Interviewer: The target is a helicase associated domain-containing protein from Brevibacterium.
Target sequence: MRFAPPYRDPKPKRPTRAERQEDNLLERLASLEGYFHQHGHVNVPQVKGTAEWPAAGHWIARLRSNYRRGTLPPAVVREAERMNICWNPGPGKRAW
Starting binder: SLLGKGYYSDEQVLNLPLEITLTFEDGSTKTFTTMREFADYADETGIDKDKVMDNIHIMLEQGEPEKTVELQDGDTVTIRIVQ
The structures and effects discussed here are all computed by a structure prediction model, and no experiment has confirmed them. First swap: D48T, in a binder loop. Does the D48T variant retain less affinity for the target than the running best, which for now is the starting design?

Designer: Yes, it is predicted to retain far less. In the starting design, D48 makes only a light contact with the target's N24. With T48 the model no longer settles on a reliable placement, so there are no new contacts to interpret. Threonine is still polar but has no charge, so the lost negative charge may matter. D48 stays.

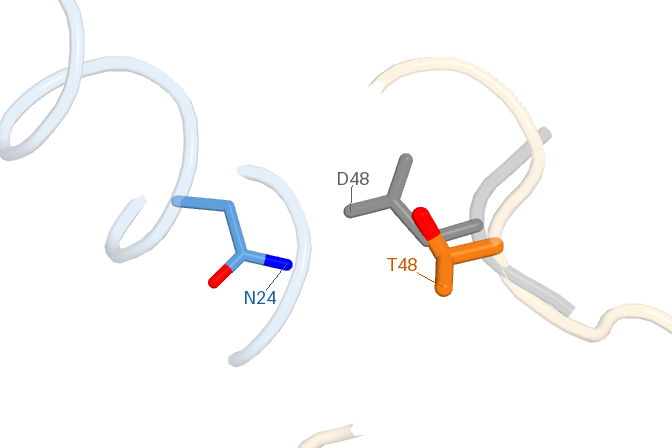
Close-up of D48T laid onto the earlier design's pose, with the old side chain gray, the new one orange and the target's N24 blue. In every panel, a dashed line is a polar contact in that particular model; the description keeps to bonds found in a majority of the models.

Interviewer: Next, D48Q and D73S together, both in binder loops. Are they tolerated without loss of affinity?

Designer: No, a large loss is predicted. D48 starts with its light touch on N24, while D73 has no steady contact with the target. Once both are swapped, the binding pose is again too uncertain to read. Both swaps remove a negative charge, which may hurt beside a target surface that has several arginines, but this pair can't say which one does the damage. Neither is kept.

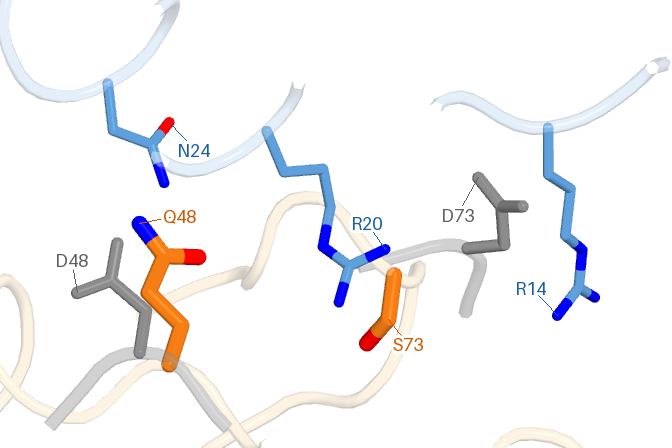
Close-up of D48Q and D73S laid onto the earlier design's pose, with the target's R14, R20 and N24.

Interviewer: Now I47E, in the loop just before D48. If you can, please tell me: with this variant, does the binder become less sticky toward the target?

Designer: No, it is predicted to become stickier. I47 has no steady partner on the target. E47 forms a salt bridge with the target's R20, and the binder's D75 gains one with the same arginine. Opposite charges attract, which probably explains the gain. I47E is carried forward, so the running best now has E47.

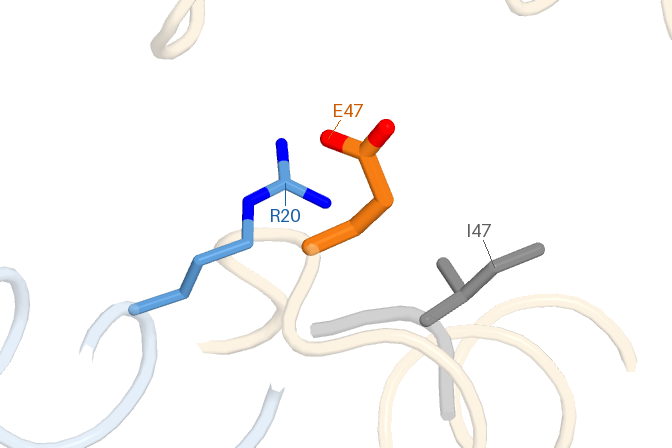
Close-up of I47E with the target's R20.

Interviewer: On that background, G74D, in a loop near the end of the binder. Is it expected to increase the affinity of the binder for the target?

Designer: No; a decrease is expected. Neither G74 nor D74 has a steady contact with the target. Elsewhere, the binder's Y7 even gains contacts: hydrogen bonds to the backbone of Q46 and to H58, plus packing against K48. The contacts therefore don't explain the loss. G74 stays.

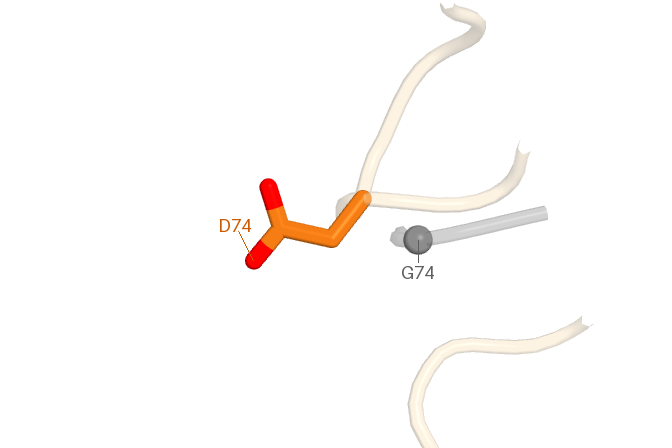
Close-up of G74D, where no target residue is close enough to be drawn.

Interviewer: Then T45D with G46E, at the end of the binder's second helix and the start of the loop after it. Does this variant retain less affinity for the target than the running best?

Designer: Yes, less is predicted. In the running best, the backbones of T45 and G46 hydrogen-bond to the target's R20 and N24. After the swaps, D45 forms a salt bridge with R17, but E46 only grazes R69, and the whole pose shifts. E47 loses its salt bridge with R20 as well. One new charge pair may not repay those losses, though the two swaps can't be separated. Both are dropped.

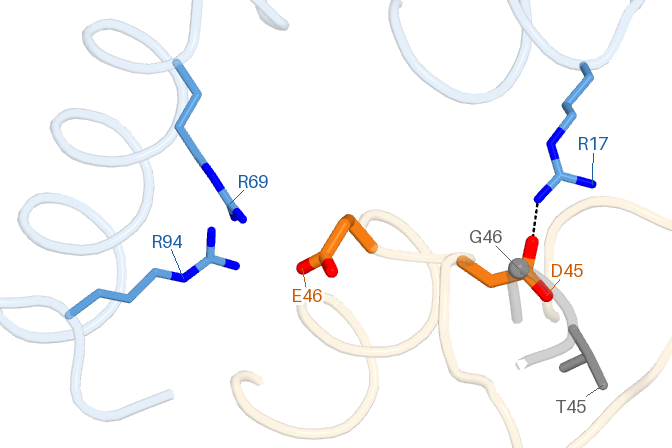
Close-up of T45D and G46E, the old binder laid onto the new pose, with the target's R17, R69 and R94.

Interviewer: I58R and Q72I come together, the first in the binder's third helix, the second in its third strand. Are they tolerated without loss of affinity?

Designer: No, affinity is predicted to be lost. I58 packs against the target's P54, and R58 still does, but it also brings a positive charge close to the target's R28. Q72 gives up a hydrogen bond to N24, and I72 packs against R20 instead. The backbone hydrogen bonds from T45 and G46 disappear too. Repulsion between the two arginines is a plausible contributor, but the pair doesn't isolate it. I58 and Q72 stay.

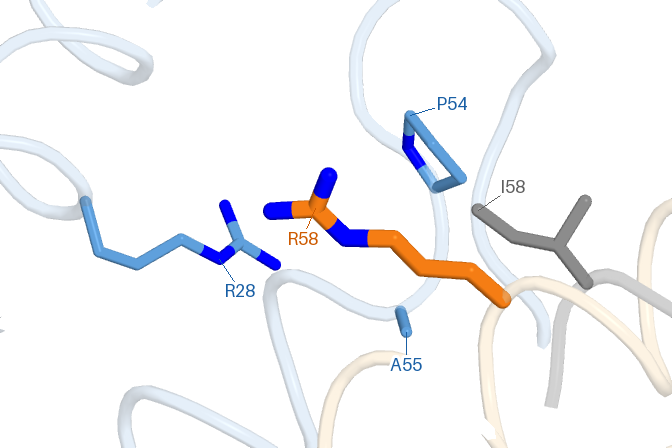
Close-up of I58R with the target's R28, P54 and A55.

Interviewer: M53Q, also in the third helix. With this variant, does the binder become less sticky toward the target?

Designer: No, stickier, according to the model. M53 packs against the target's R62, and Q53 keeps that contact. Y7 also picks up the same extra contacts with Q46, K48 and H58 that it showed in the G74D variant, which did worse, so they are weak evidence. A polar side chain may simply suit the surroundings of a charged arginine better than methionine does. M53Q joins I47E in the running best.

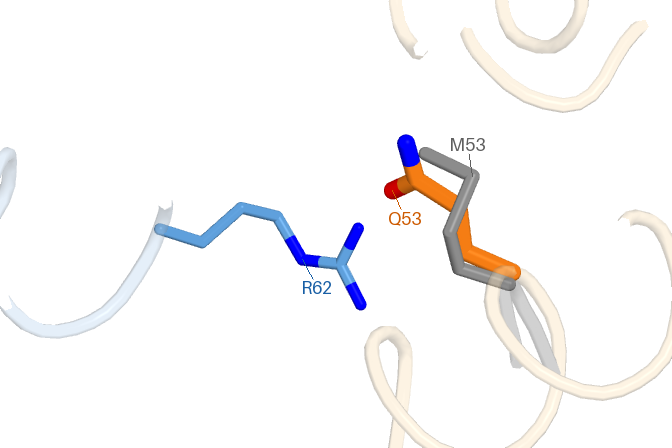
Close-up of M53Q with the target's R62.

Interviewer: D43N, in the second helix. Is it expected to increase the affinity of the binder for the target?

Designer: No; essentially no change is expected. D43 lightly touches the target's R17 and Q21, and N43 does the same. With contacts this slight, the charge at 43 probably contributes little. The running best keeps D43.

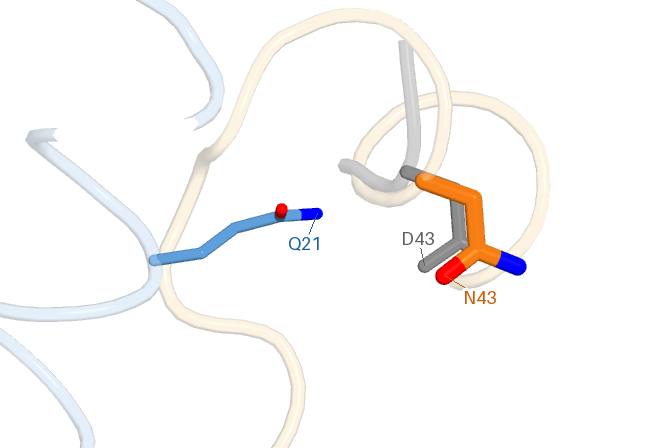
Close-up of D43N with the target's Q21.

Interviewer: D54E, in the third helix, keeps the charge and lengthens the side chain. Does this variant retain less affinity for the target than the running best?

Designer: Yes, far less is predicted. D54 forms salt bridges with two target arginines, R28 and R62, and packs against A55. E54 keeps R28 and A55 but loses the bridge to R62. The longer side chain seems to fit this spot less well, even with the same charge. D54 stays.

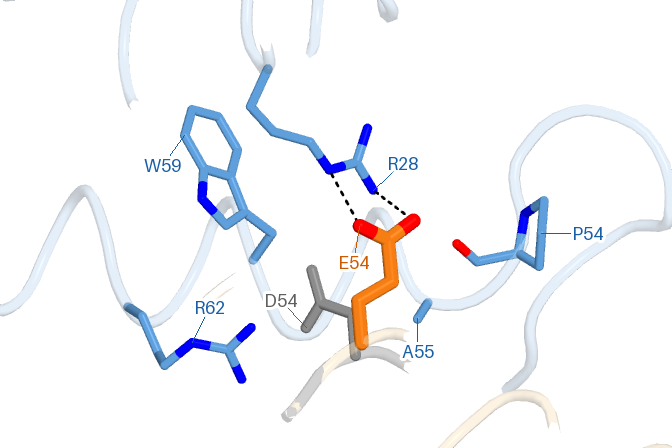
Close-up of D54E with the target's R28, P54, A55, W59 and R62.

Interviewer: The reverse change, E61D, sits further along the same helix. Is it tolerated without loss of affinity?

Designer: No, a loss is predicted. E61 only brushes the target's G49, whereas the shorter D61 packs against K48. Meanwhile Y7 loses its packing on K48 and its hydrogen bond to H58. That may be part of the cost, but the contacts give no firm explanation. E61 stays.

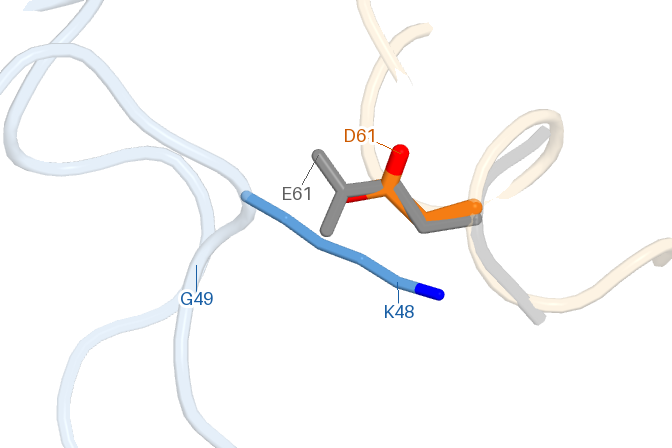
Close-up of E61D with the target's K48 and G49.

Interviewer: D10E, in the first helix. With this variant, does the binder become less sticky toward the target?

Designer: Yes, much less sticky in the prediction. D10 packs against the target's R62 and forms a salt bridge with it. E10 keeps both and adds a hydrogen bond to H58, yet Y7 loses its hydrogen bonds to H58 and to the backbone of Q46. The extra length may crowd this corner, so the right charge alone isn't enough. D10 stays.

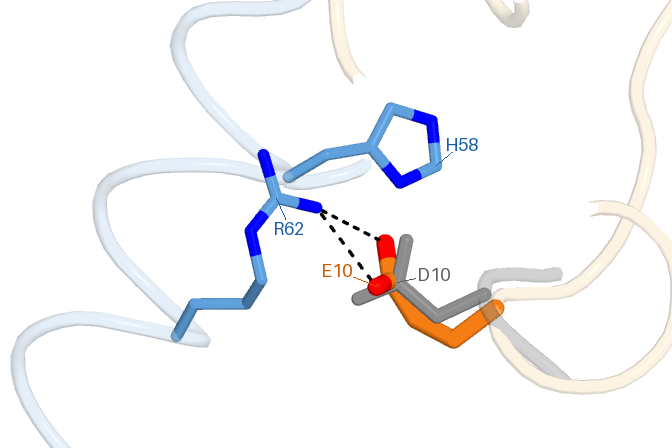
Close-up of D10E with the target's H58 and R62.

Interviewer: E61Q and D73W together: helix three again, and the loop near the end. Is this variant expected to increase the affinity of the binder for the target?

Designer: No; about the same affinity is expected. Q61 lightly touches the target's P54 instead of G49. D73, which now has a salt bridge with R20, gives way to W73, which packs against P15 and R20. Q72 gains a hydrogen bond to E27, while Y7 loses its contacts with Q46, K48 and H58. A broad aromatic ring may make up for the lost charge pair, but gains and losses are mixed across two swaps. Neither is carried forward.

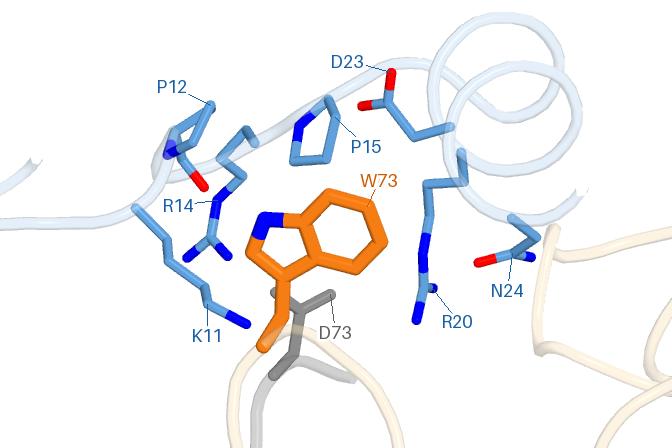
Close-up of D73W with the target's K11, P12, R14, P15, R20, D23 and N24.

Interviewer: Back to position 48, with D48S and H57I, the latter in the third helix. Does this variant retain less affinity for the target than the running best?

Designer: Yes, far less by prediction. D48 now packs against N24, while S48 only grazes R20. H57 packs against H58, and I57 keeps that contact and adds A55. Since position 57 loses no contact, the missing acid at 48 is the likelier problem, though the pair doesn't prove it. Both original residues stay.

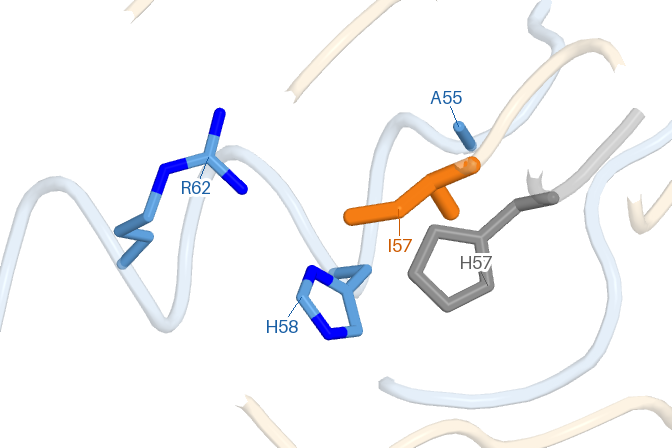
Close-up of H57I with the target's A55, H58 and R62.

Interviewer: D10Q, in the first helix. Is it tolerated without loss of affinity?

Designer: No, a large loss is predicted. Q10 still packs against R62 and hydrogen-bonds to it, and it adds packing and a backbone hydrogen bond at H58. What it can't offer is a salt bridge, because glutamine is neutral. Losing that charge pair probably matters, and Y7 loses contacts too. D10 stays.

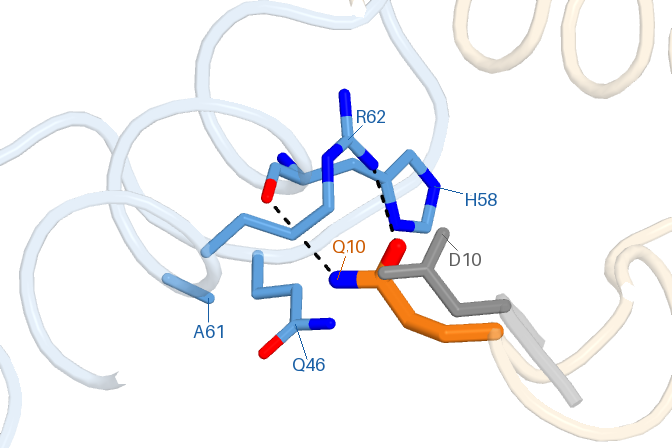
Close-up of D10Q with the target's Q46, H58, A61 and R62.

Interviewer: D48V, then. With this variant, does the binder become less sticky toward the target?

Designer: Yes, far less sticky, the model predicts. V48 packs against R20 rather than N24, and Y7 loses its contacts with Q46, K48 and H58. An uncharged, greasy side chain is probably a poor neighbor for an arginine. D48 stays.

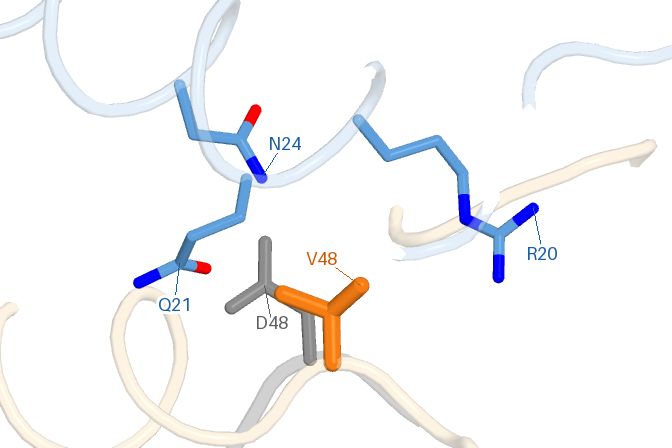
Close-up of D48V, the old binder laid onto the new pose, with the target's R20, Q21 and N24.

Interviewer: And D48K, which reverses the charge. Is it expected to increase the affinity of the binder for the target?

Designer: No; a large decrease is expected. The packing of D48 on N24 has no readable replacement, because the model finds no dependable pose for K48. A positive charge near the target's R20 is likely to be unwelcome. D48 stays once more.

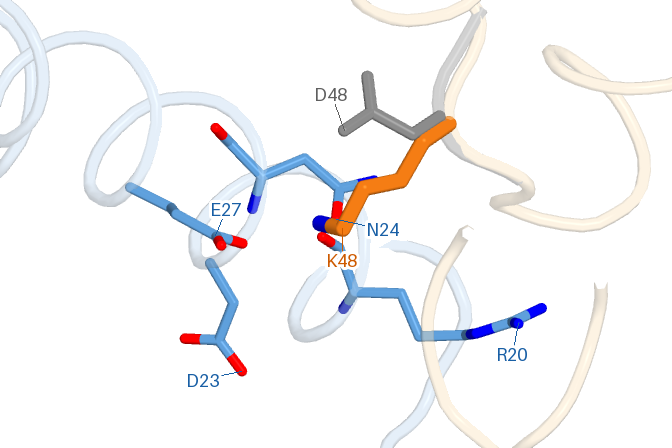
Close-up of D48K laid onto the earlier design's pose, with the target's R20, D23, N24 and E27.

Interviewer: E44R with Q72R, in the second helix and third strand. Does this variant retain less affinity for the target than the running best?

Designer: No, it is predicted to hold more. R44 touches R17 as lightly as E44 did. Q72 packs against R20 and hydrogen-bonds to N24, while R72 forms salt bridges with two target acids, D23 and E27. Those bridges are the likelier source of the gain, but the swaps were not separated. Y7 loses contacts here as well, despite the better result. Both swaps are carried forward.

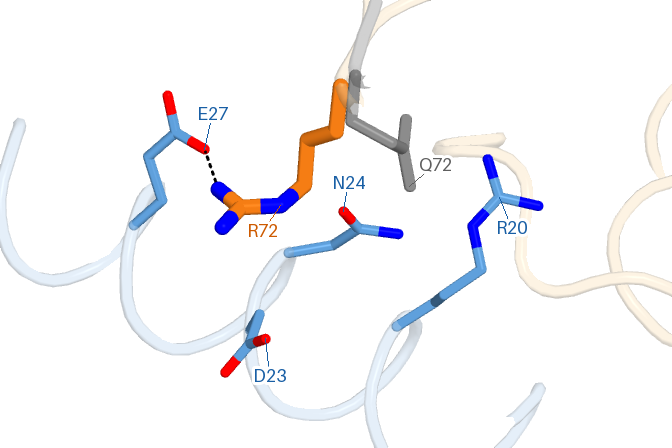
Close-up of Q72R with the target's R20, D23, N24 and E27.

Interviewer: So which design ends up as the overall best?

Designer: The last one, carrying I47E, M53Q, E44R and Q72R. It is predicted to bind far better than the starting design.
Final binder: SLLGKGYYSDEQVLNLPLEITLTFEDGSTKTFTTMREFADYADRTGEDKDKVQDNIHIMLEQGEPEKTVELRDGDTVTIRIVQ

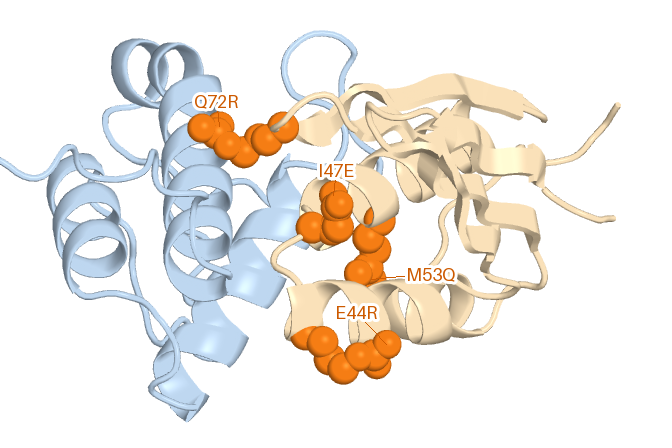
The whole final complex, with the target pale blue, the binder pale orange and the side chains that differ from the start as orange spheres.

Interviewer: What does this target want from a binder?

Designer: The predictions favor acids facing its arginines. D10 and D54 meet R62, and D54 also meets R28; at both positions even glutamate does far worse, so aspartate's length seems to matter as much as its charge. D50 reaches R62 and W59 but was never varied. E47 suits R20, with D75 and D73 alongside, although tryptophan at 73 came out about even when paired with E61Q.

Position 48 favors aspartate: every replacement tried, alone or paired, falls far behind. At 53, polar glutamine beats methionine beside R62. At 72, arginine looks well matched to D23 and E27, with the doubt that E44R came along. Y7, H57 and I58 add packing around V47, H58 and P54.

What to avoid is a positive charge near the target's arginines, a longer acid where aspartate already fits, and changes at 45 and 46 that may disturb their backbone hydrogen bonds. Counting contacts is also risky: those of Y7 come and go in better and worse variants alike.